# A helical minibinder against a MarR family regulator

The surface covered by this binder is a largely helical patch on a MarR family transcriptional regulator from the Rhizobium/Agrobacterium group. Leucine, valine, methionine and phenylalanine give it a nonpolar character, interrupted by serine, threonine and basic side chains. The structures and binding outcomes described here are all computed, and none has been measured.

Target sequence: MHWRPSHPTELGAFATMTLNQIFGNPMEGETSSARVKQVTIMMLVGRLHGDGKPIALTPLVEITGLHRTAVARSMRFLVKRGLLVEEMGKNPMGRGTARQFEIFPAFIQTLKLFMGDPVQHGK

Starting binder, 75 residues: MDKKDQLAVRNIRIIFSYIMGKITEEEYEERANELYRDVSEGKYPDFDSPPEEAAKEFFESFIKLAAVLYRVFKE

Predicted complex (target, then binder):
């Protein structure tokens, strides 16, 4: 259930797919700097996911030091390009509804195929 | 792919190599400094600014965000 990059091959595959998806599919009006932010944030998303932590704006703002609006914009681009899915869920702090994200399941499936196939890893 | 994207990808690949343990911290710093120098010498003309201002923009936008990855994945 919880995919976690736990050694260099898994991290490398995640990193390669992230880089290729973002820089290989530039969006209209998108700058190189915006794509760097997206790669950076997507890698942090992978770390939060692997640690079992919520993928949400607040921890990403705290880690990056970017303004919340810049983080939100990057997350919106990652959702738009199909790397993340936005959900409405319970706030981890229990203070109302908070924006949460998940890594898009198809990305996880592609990652498994990219890493080579010891077939049927819990399929 | 324009020169700014090439610069961005080059920078990202350097930090990825480091966090995966393929190069040492010293090699990372050497390659990062080489990249900064190349920008400051005008080798990446897609910036709208003179080379020295382009190097500052590169540092602020690209190097600082790569440093976040360094910190998080290096611990």
């Amino acid at each position: 259930m919880h995919w976690r990059p736990s050694h260099p091959t898994e991290l490398g595959a995640f990193a390669t797919m992230t880089l290729n998806q973002i820089f290989g599919n530039p969006m209209e009006g998108e700058t190189s700097s915006a794509r760097v932010k997206q790669v950076t944030i997507m890698m942090l998303v992978g770390r939060l996911h692997g640690d079992g932590k919520p993928i949400a704006l607040t921890p990403l703002v705290e880690i990056t030091g970017l303004h919340r609006t810049a983080v939100a914009r990057s997350m919106r681009f990652l959702v738009k390009r199909g790397l993340l899915v936005e959900e409405m869920g319970k706030n981890p702090m229990g203070r109302g509804t908070a924006r949460q994200f998940e890594i898009f399941p198809a990305f996880i499936q592609t990652l498994k195929l990219f890493m080579g196939d010891p077939v049927q890893h819990g399929k | 792919m324009d020169k700014k994207d090439q610069l961005a990808v080059r920078n990202i690949r350097i930090i990825f190599s480091y966090i995966m343990g393929k190069i040492t911290e010293e090699e990372y710093e050497e390659r990062a400094n080489e990249l900064y120098r190349d920008v400051s010498e005008g080798k990446y003309p897609d910036f709208d600014s003179p080379p020295e201002e382009a190097a500052k923009e590169f540092f602020e936008s690209f190097i600082k965000l790569a440093a976040v990855l360094y910190r998080v994945f290096k611990e």

The binder's first helix lies along target L11, A15, L19 and F23 and reaches S32 and R35. Its third helix crosses target V36, T40, M43, L44 and R47. Each candidate carries one or two binder mutations and is compared with the template, the best design up to that point.

Candidate 1. Entry for V9A and F73I; relative to the template, predicted binding deteriorates sharply. In the template, binder V9 rests against target L19 and F23, while F73 lies among target L11, M43 and R47. Both mutations remove nonpolar bulk, which plausibly leaves gaps beneath both helices. The candidate has no reliable modelled placement, so its contacts cannot be examined. The template is kept.

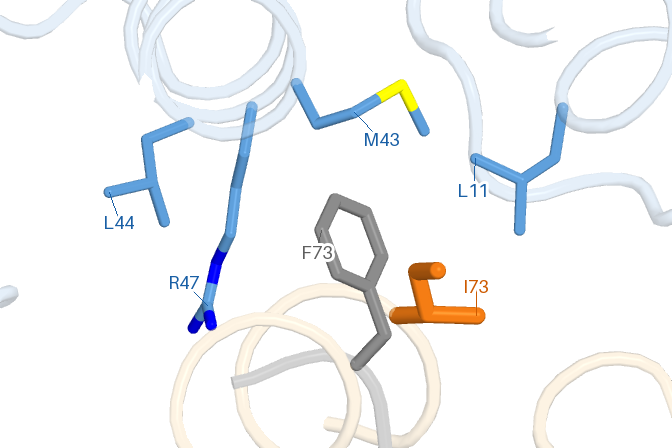
F73I near target L11, M43, L44 and R47, with the old side chain gray, the new one orange and target residues blue. In every panel, a dashed line is a polar contact in that particular model; the text goes by what most predictions agree on, which may be fewer bonds.

Candidate 2. The affinity of the M20L, F62A variant is estimated to be higher than that of the template. Binder L20 meets target L11 and G12, as the methionine did, while A62 gives up the phenylalanine's contacts with target S32, S33 and V36. Leucine may cover its patch with less flexibility to lose, but the contacts offer no clear explanation, and neither mutation can be credited alone. This candidate becomes the template.

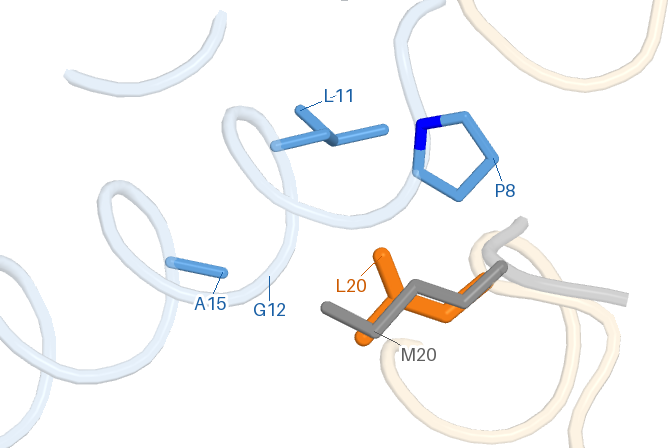
M20L beside target P8, L11, G12 and A15.

Candidate 3. Owing to D5E and R71A, the modelled complex weakens greatly. Binder D5 ordinarily touches target F23, hydrogen bonds to S32 and forms a salt bridge with R35; binder R71 hydrogen bonds to the backbone of target I63. Glutamate keeps the charge but carries it farther out, and alanine has no side-chain donor. Either could matter, although no dependable arrangement emerges to show which. Both are dropped.

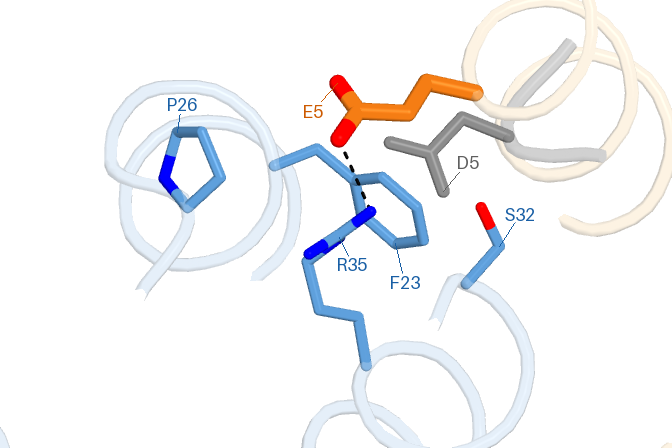
D5E with target F23, P26, S32 and R35.

Candidate 4. Entry for F16E; computed binding falls far below that of the template. The binder's phenylalanine spans target A15, L19 and M43, whereas glutamate reaches only A15. Binder V9 also loses target L19, though L20 gains target P8. The likely cost is twofold: a broad hydrophobic contact disappears, and a carboxylate sits where nothing compensates it for shedding water. F16 stays.

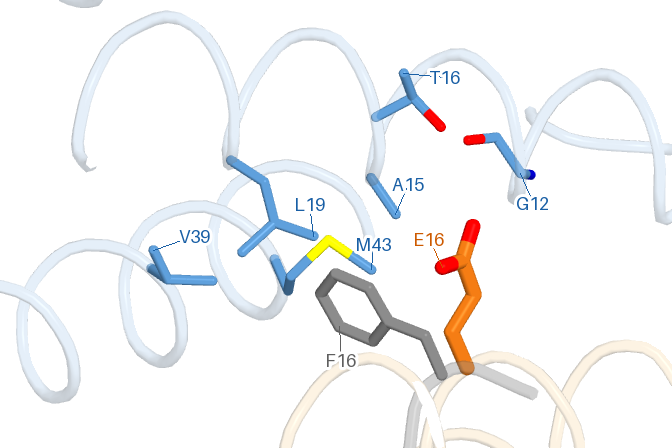
F16E among target A15, L19, V39 and M43.

Candidate 5. The D5H, V9M variant is estimated to have much lower affinity than the template. Histidine lacks the negative charge that pairs binder D5 with target R35, and methionine puts a longer chain where V9 meets target L19 and F23. Lost charge pairing and crowding are both possible causes, but the binder's position is too uncertain to distinguish them. The template stands.

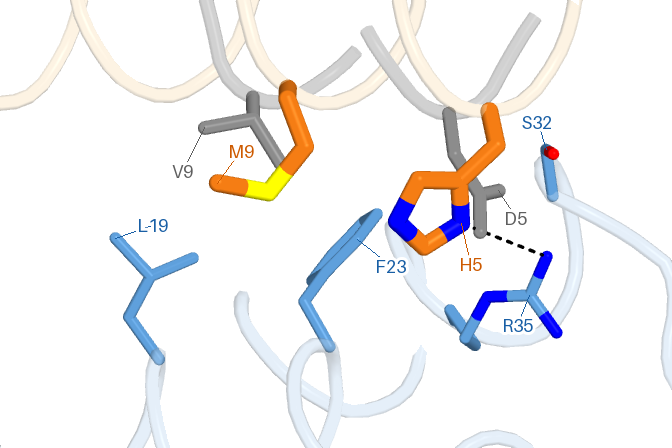
D5H and V9M facing target L19, F23, S32 and R35.

Candidate 6. With A8I, the complex is predicted to weaken substantially. Binder A8 touches only target F23, and isoleucine extends to S32 and V36. Binder F73 also gains target W3, but binder V9, L20 and V68 lose target L19, G12 and L44, respectively. Isoleucine branches close to the backbone, and that rigid shape may unseat the binder, trading established contacts for local ones. Alanine is retained.

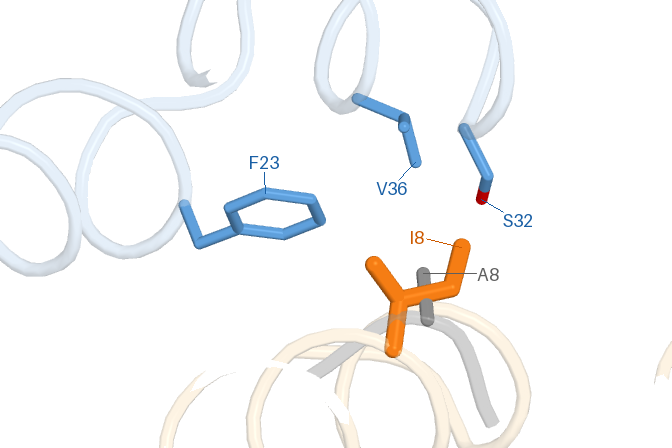
A8I against target F23, S32 and V36.

Candidate 7. Entry for L69R and F73L; against the template, expected binding deteriorates severely. Binder L69 sits against target T40, and F73 against target L11, M43 and R47. Arginine brings positive charge to a mostly nonpolar area near the target's own R47, while leucine removes an aromatic face. These are plausible liabilities only, since the modelling settles on no trustworthy complex. Neither mutation is kept.

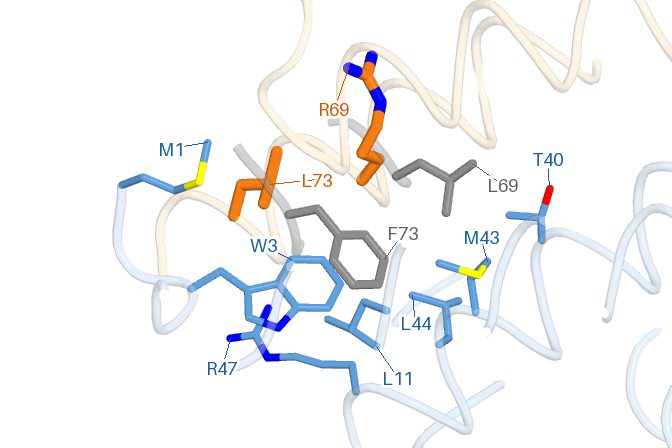
F73L and L69R near target L11, T40, M43, L44 and R47.

Candidate 8. The estimated affinity of the I12F, L65F variant exceeds that of the template. Binder F12 keeps the isoleucine's partners, target L19, F23, V36 and V39. Binder F65 touches target V36, K37, T40 and L66, where the template's leucine touches only T40, and binder L20 gains target P8. The rings probably fill the space around target V36 more completely, though their shares cannot be separated. Both pass into the new template.

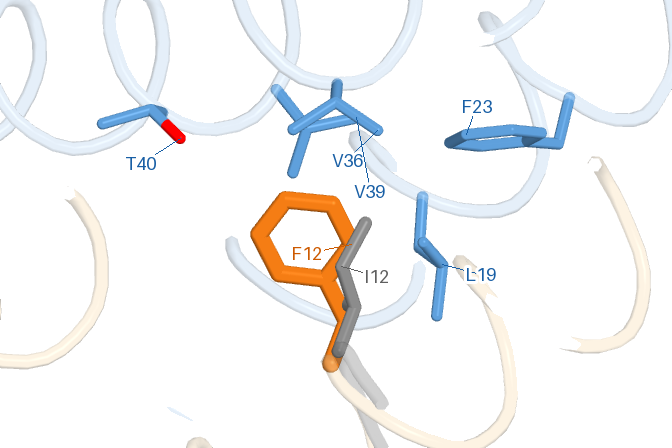
I12F among target L19, F23, V36, V39 and T40.

Candidate 9. Owing to R13K and R71L, the predicted complex weakens. Binder K13 lies more fully against target L19 than the arginine does, and binder L69 gains target L44. However, L71 cannot hydrogen bond to the backbone of target I63 as R71 does, and it finds no lasting partner. That lost bond is the more evident explanation, although the lysine may contribute. The template is unchanged.

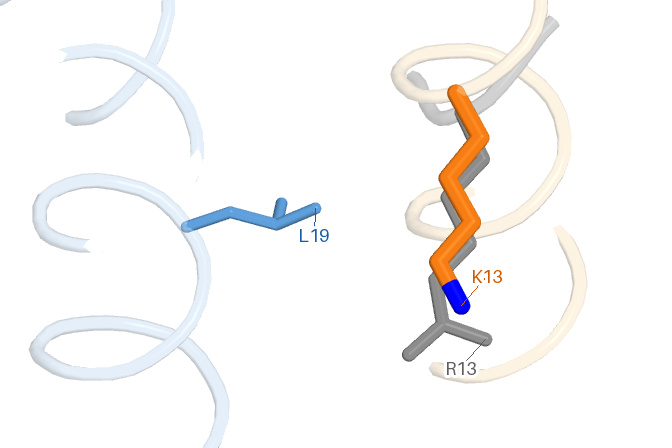
R13K next to target L19.

Candidate 10. Entry for I19L and V68A; predicted binding persists at about the template's level. Binder I19 only grazes target L11, and leucine in its place makes no consistent contact. Binder V68 rests on target L44, whereas alanine just brushes L44 and I63. Since these contacts can be thinned at little apparent cost, both positions seem secondary. The mutations are not carried forward.

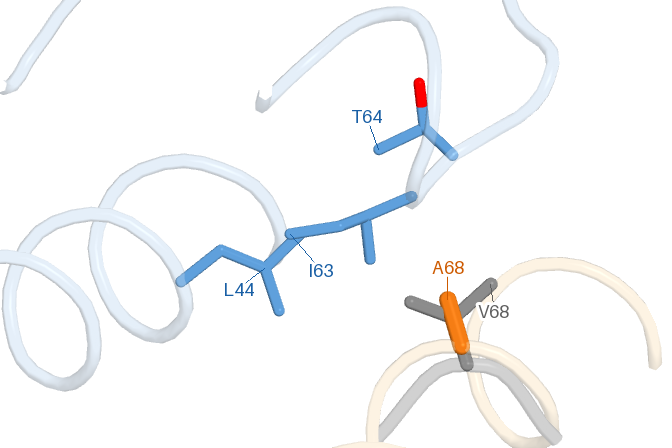
V68A near target L44, I63 and T64.

Candidate 11. The L69M, R71L variant's affinity is estimated to be lower than the template's. Binder M69 preserves the leucine's contacts with target T40 and M43, and binder V68 gains target I63, but the hydrogen bond from position 71 to the I63 backbone is gone again. Its loss alongside two different companion mutations strengthens the inference that R71 matters, without isolating it. The template remains.

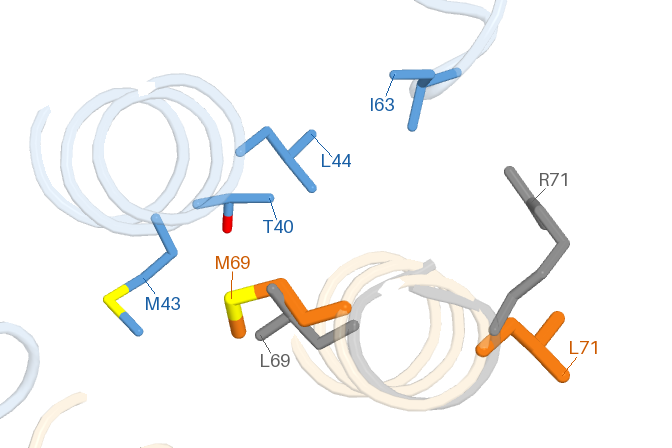
L69M and R71L with target T40, M43, L44 and I63.

Candidate 12. With S61L, the modelled complex stays about as stable as before. Binder S61 has no regular partner on the target, while leucine reaches target S33, and binder F58 now meets target S32 and V36. Covering small polar residues at the rim presumably offers little hydrophobic reward, so a wider interface need not be a better one. Serine is kept.

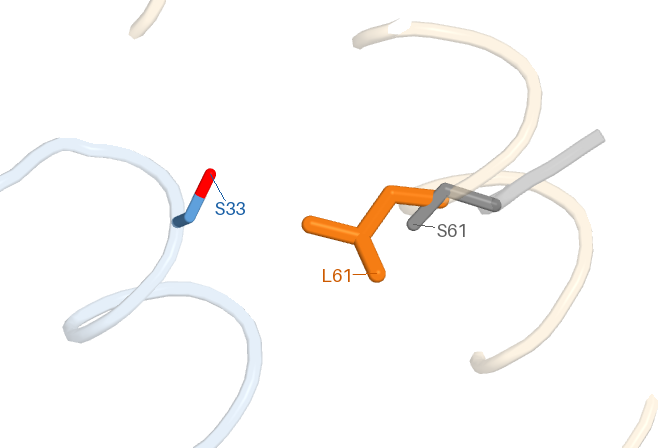
S61L beside target S33.

Candidate 13. Entry for A8L and R13Y; relative to the template, computed binding is essentially unchanged. Binder L8 touches target F23, S32 and V36, and Y13 leans on target L19, which arginine only skims. Binder M1 gains target F23, while F65 loses target L66. Leucine reaches the same residues as isoleucine in candidate 6, perhaps more comfortably because it branches farther from the backbone, though the different template and accompanying tyrosine cloud the comparison. Neither mutation is adopted.

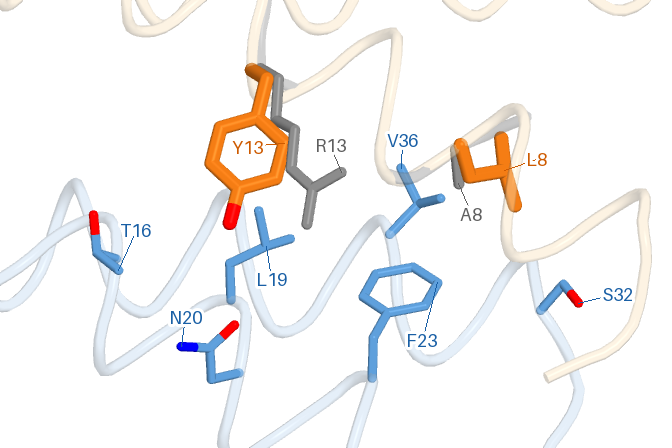
A8L and R13Y near target L19, F23, S32 and V36.

Candidate 14. The affinity of the L20M, L69R variant is estimated to be far below that of the template. Binder L20 normally covers target P8, L11 and G12, and L69 covers target T40 and M43; the candidate yields no credible binding geometry. Methionine at position 20 is compatible with a defined complex in the starting design, whereas arginine at 69 also accompanies the large loss in candidate 7. Buried charge is therefore the stronger suspect. The template is retained.

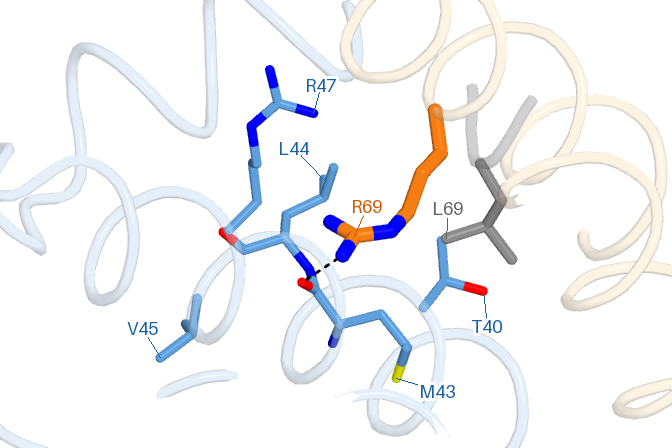
L69R among target T40, M43, L44 and R47.

Candidate 15. Owing to F12W and F73Y, the complex is expected to weaken greatly. Binder W12 keeps target L19, V36 and V39 but exchanges F23 for T40. Binder Y73 keeps target L11, M43 and R47 and adds hydrogen bonds to the backbone of M43 and R47, while L69 gains target L44. Tryptophan may be too large, or the new bonds may not repay the burial of a hydroxyl; the contacts do not decide. Both phenylalanines stay.

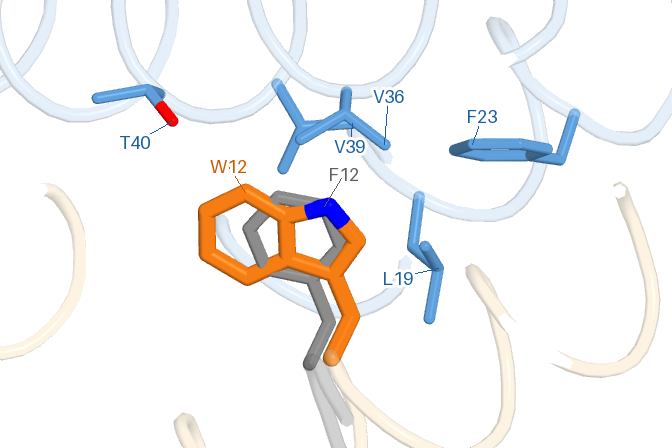
F12W among target L19, F23, V36, V39 and T40.

Candidate 16. Entry for R13Q; modelled binding remains close to that of the template. Arginine and glutamine at this binder position both make only glancing contact with target L19. The positive charge thus appears dispensable, which also points toward R71L as the source of the loss in candidate 9. The template keeps R13.

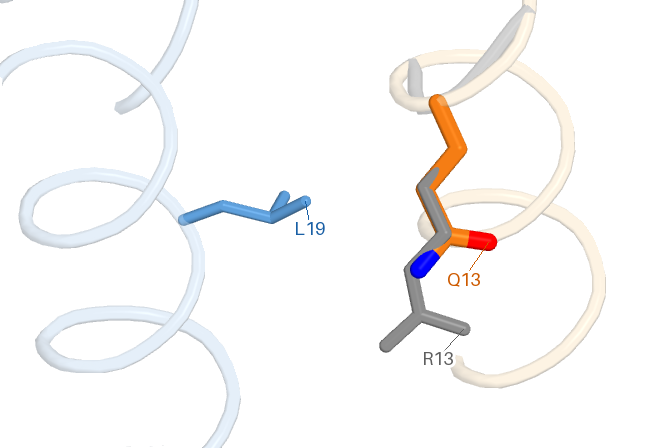
R13Q alongside target L19.

Candidate 17. The D2R variant's estimated affinity is similar to the template's. Binder D2, in the loop before the first helix, lightly touches target S32, and arginine has no persistent contact. That a charge reversal matters so little suggests a position facing mainly solvent. The mutation is set aside.

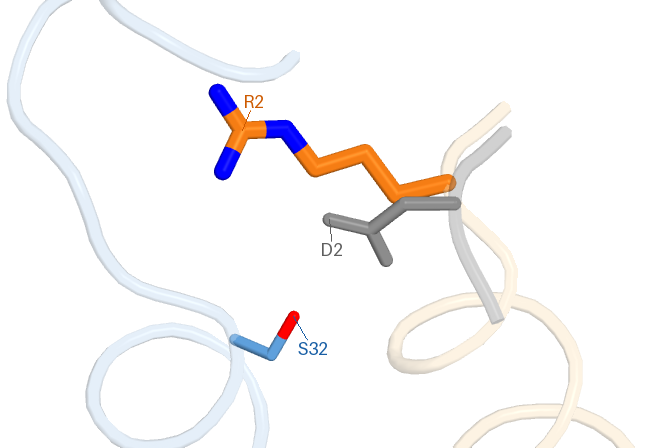
D2R near target S32.

Candidate 18. Owing to L69F, the predicted complex strengthens. Binder F69 contacts target T40 and M43, just as leucine does, and binder F65 loses target K37. The gain belongs to this single mutation, yet no new partner accounts for it. A reasonable inference is that the broad, uncharged ring covers the same surface more snugly, aided by the favorable contact that aromatic rings often make with methionine. This candidate becomes the template.

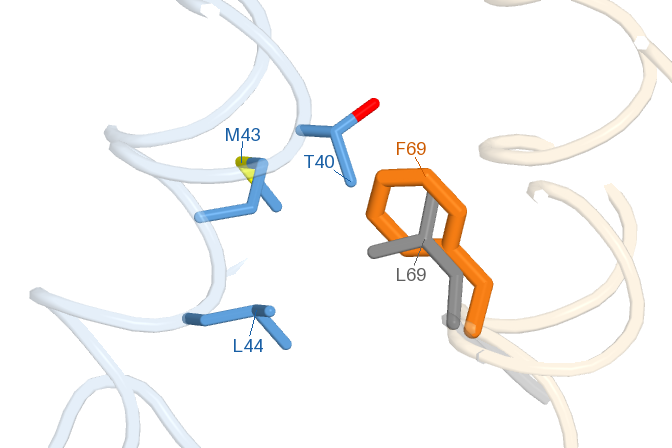
L69F against target T40, M43 and L44.

Candidate 19. Entry for L20W and F69Y; relative to the template, predicted binding deteriorates. Binder W20 keeps target P8, L11 and G12, reaches M43 and hydrogen bonds to the backbone of P8. Binder Y69 keeps target T40 and M43 and hydrogen bonds to both the side chain and backbone of T40. Meanwhile, binder V9 loses target L19. Added bulk may shift the binder, and the new bonds may merely replace bonds to water. Neither mutation is kept.

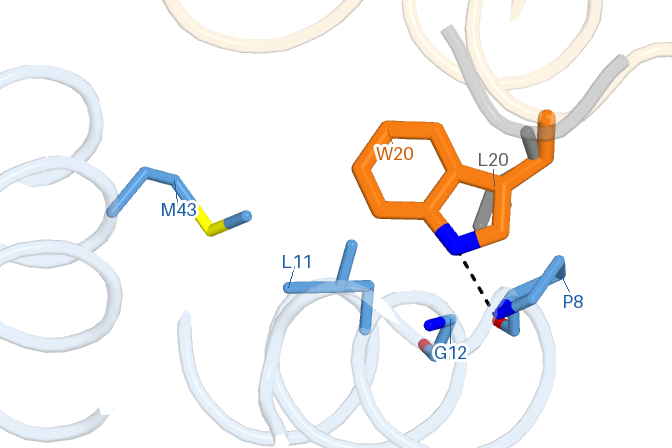
L20W with target P8, L11, G12 and M43.

The best design overall is candidate 18, which carries I12F, M20L, F62A, L65F and L69F. Its modelled interface is well defined, and its predicted binding is far better than that of the starting design.

Final binder: MDKKDQLAVRNFRIIFSYILGKITEEEYEERANELYRDVSEGKYPDFDSPPEEAAKEFFESAIKFAAVFYRVFKE

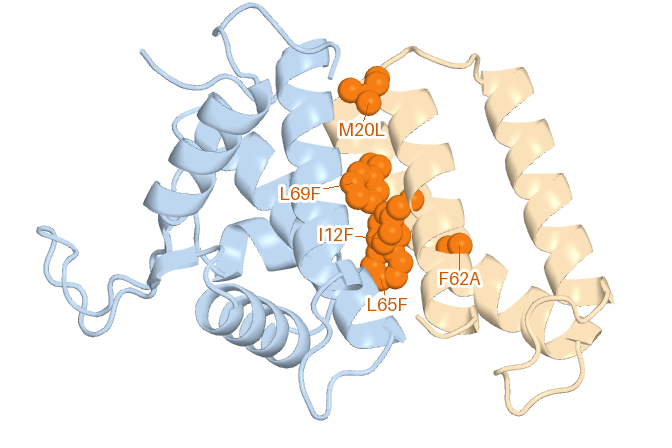
The whole final complex, with the target pale blue, the binder pale orange and side chains that differ from the start as orange spheres.

On this target, the predictions favor a closely fitted hydrophobic core rich in phenylalanine. On the binder's first helix, F12 covers target L19, F23, V36 and V39, and F16 spans target A15, L19 and M43. Compact A8 and V9 suit target F23, and L20 suits the patch at target P8, L11 and G12. On the third helix, F65 covers target V36, T40 and L66, F69 covers T40 and M43, and F73 meets L11, M43 and R47. The evidence is most direct for binder positions 8, 16 and 69, each of which is mutated alone.

At the edges, the predictions favor keeping binder D5 paired with target S32 and R35, and binder R71 with the backbone of target I63, although both are tested only alongside other mutations. Binder V72, which meets target L44 and R47, is untested. Binder positions 2, 13, 19, 61 and 68 appear tolerant of the substitutions tried, and position 62 need not touch the target.

The predictions disfavor charge at binder positions 16 and 69, isoleucine at 8, and the pairs of mutations that replace V9 or F73 or put tryptophan and tyrosine into the core. Extra contacts and hydrogen bonds do not in themselves improve predicted binding here; the better candidates have nonpolar side chains that appear to fill the available space without unseating their neighbors.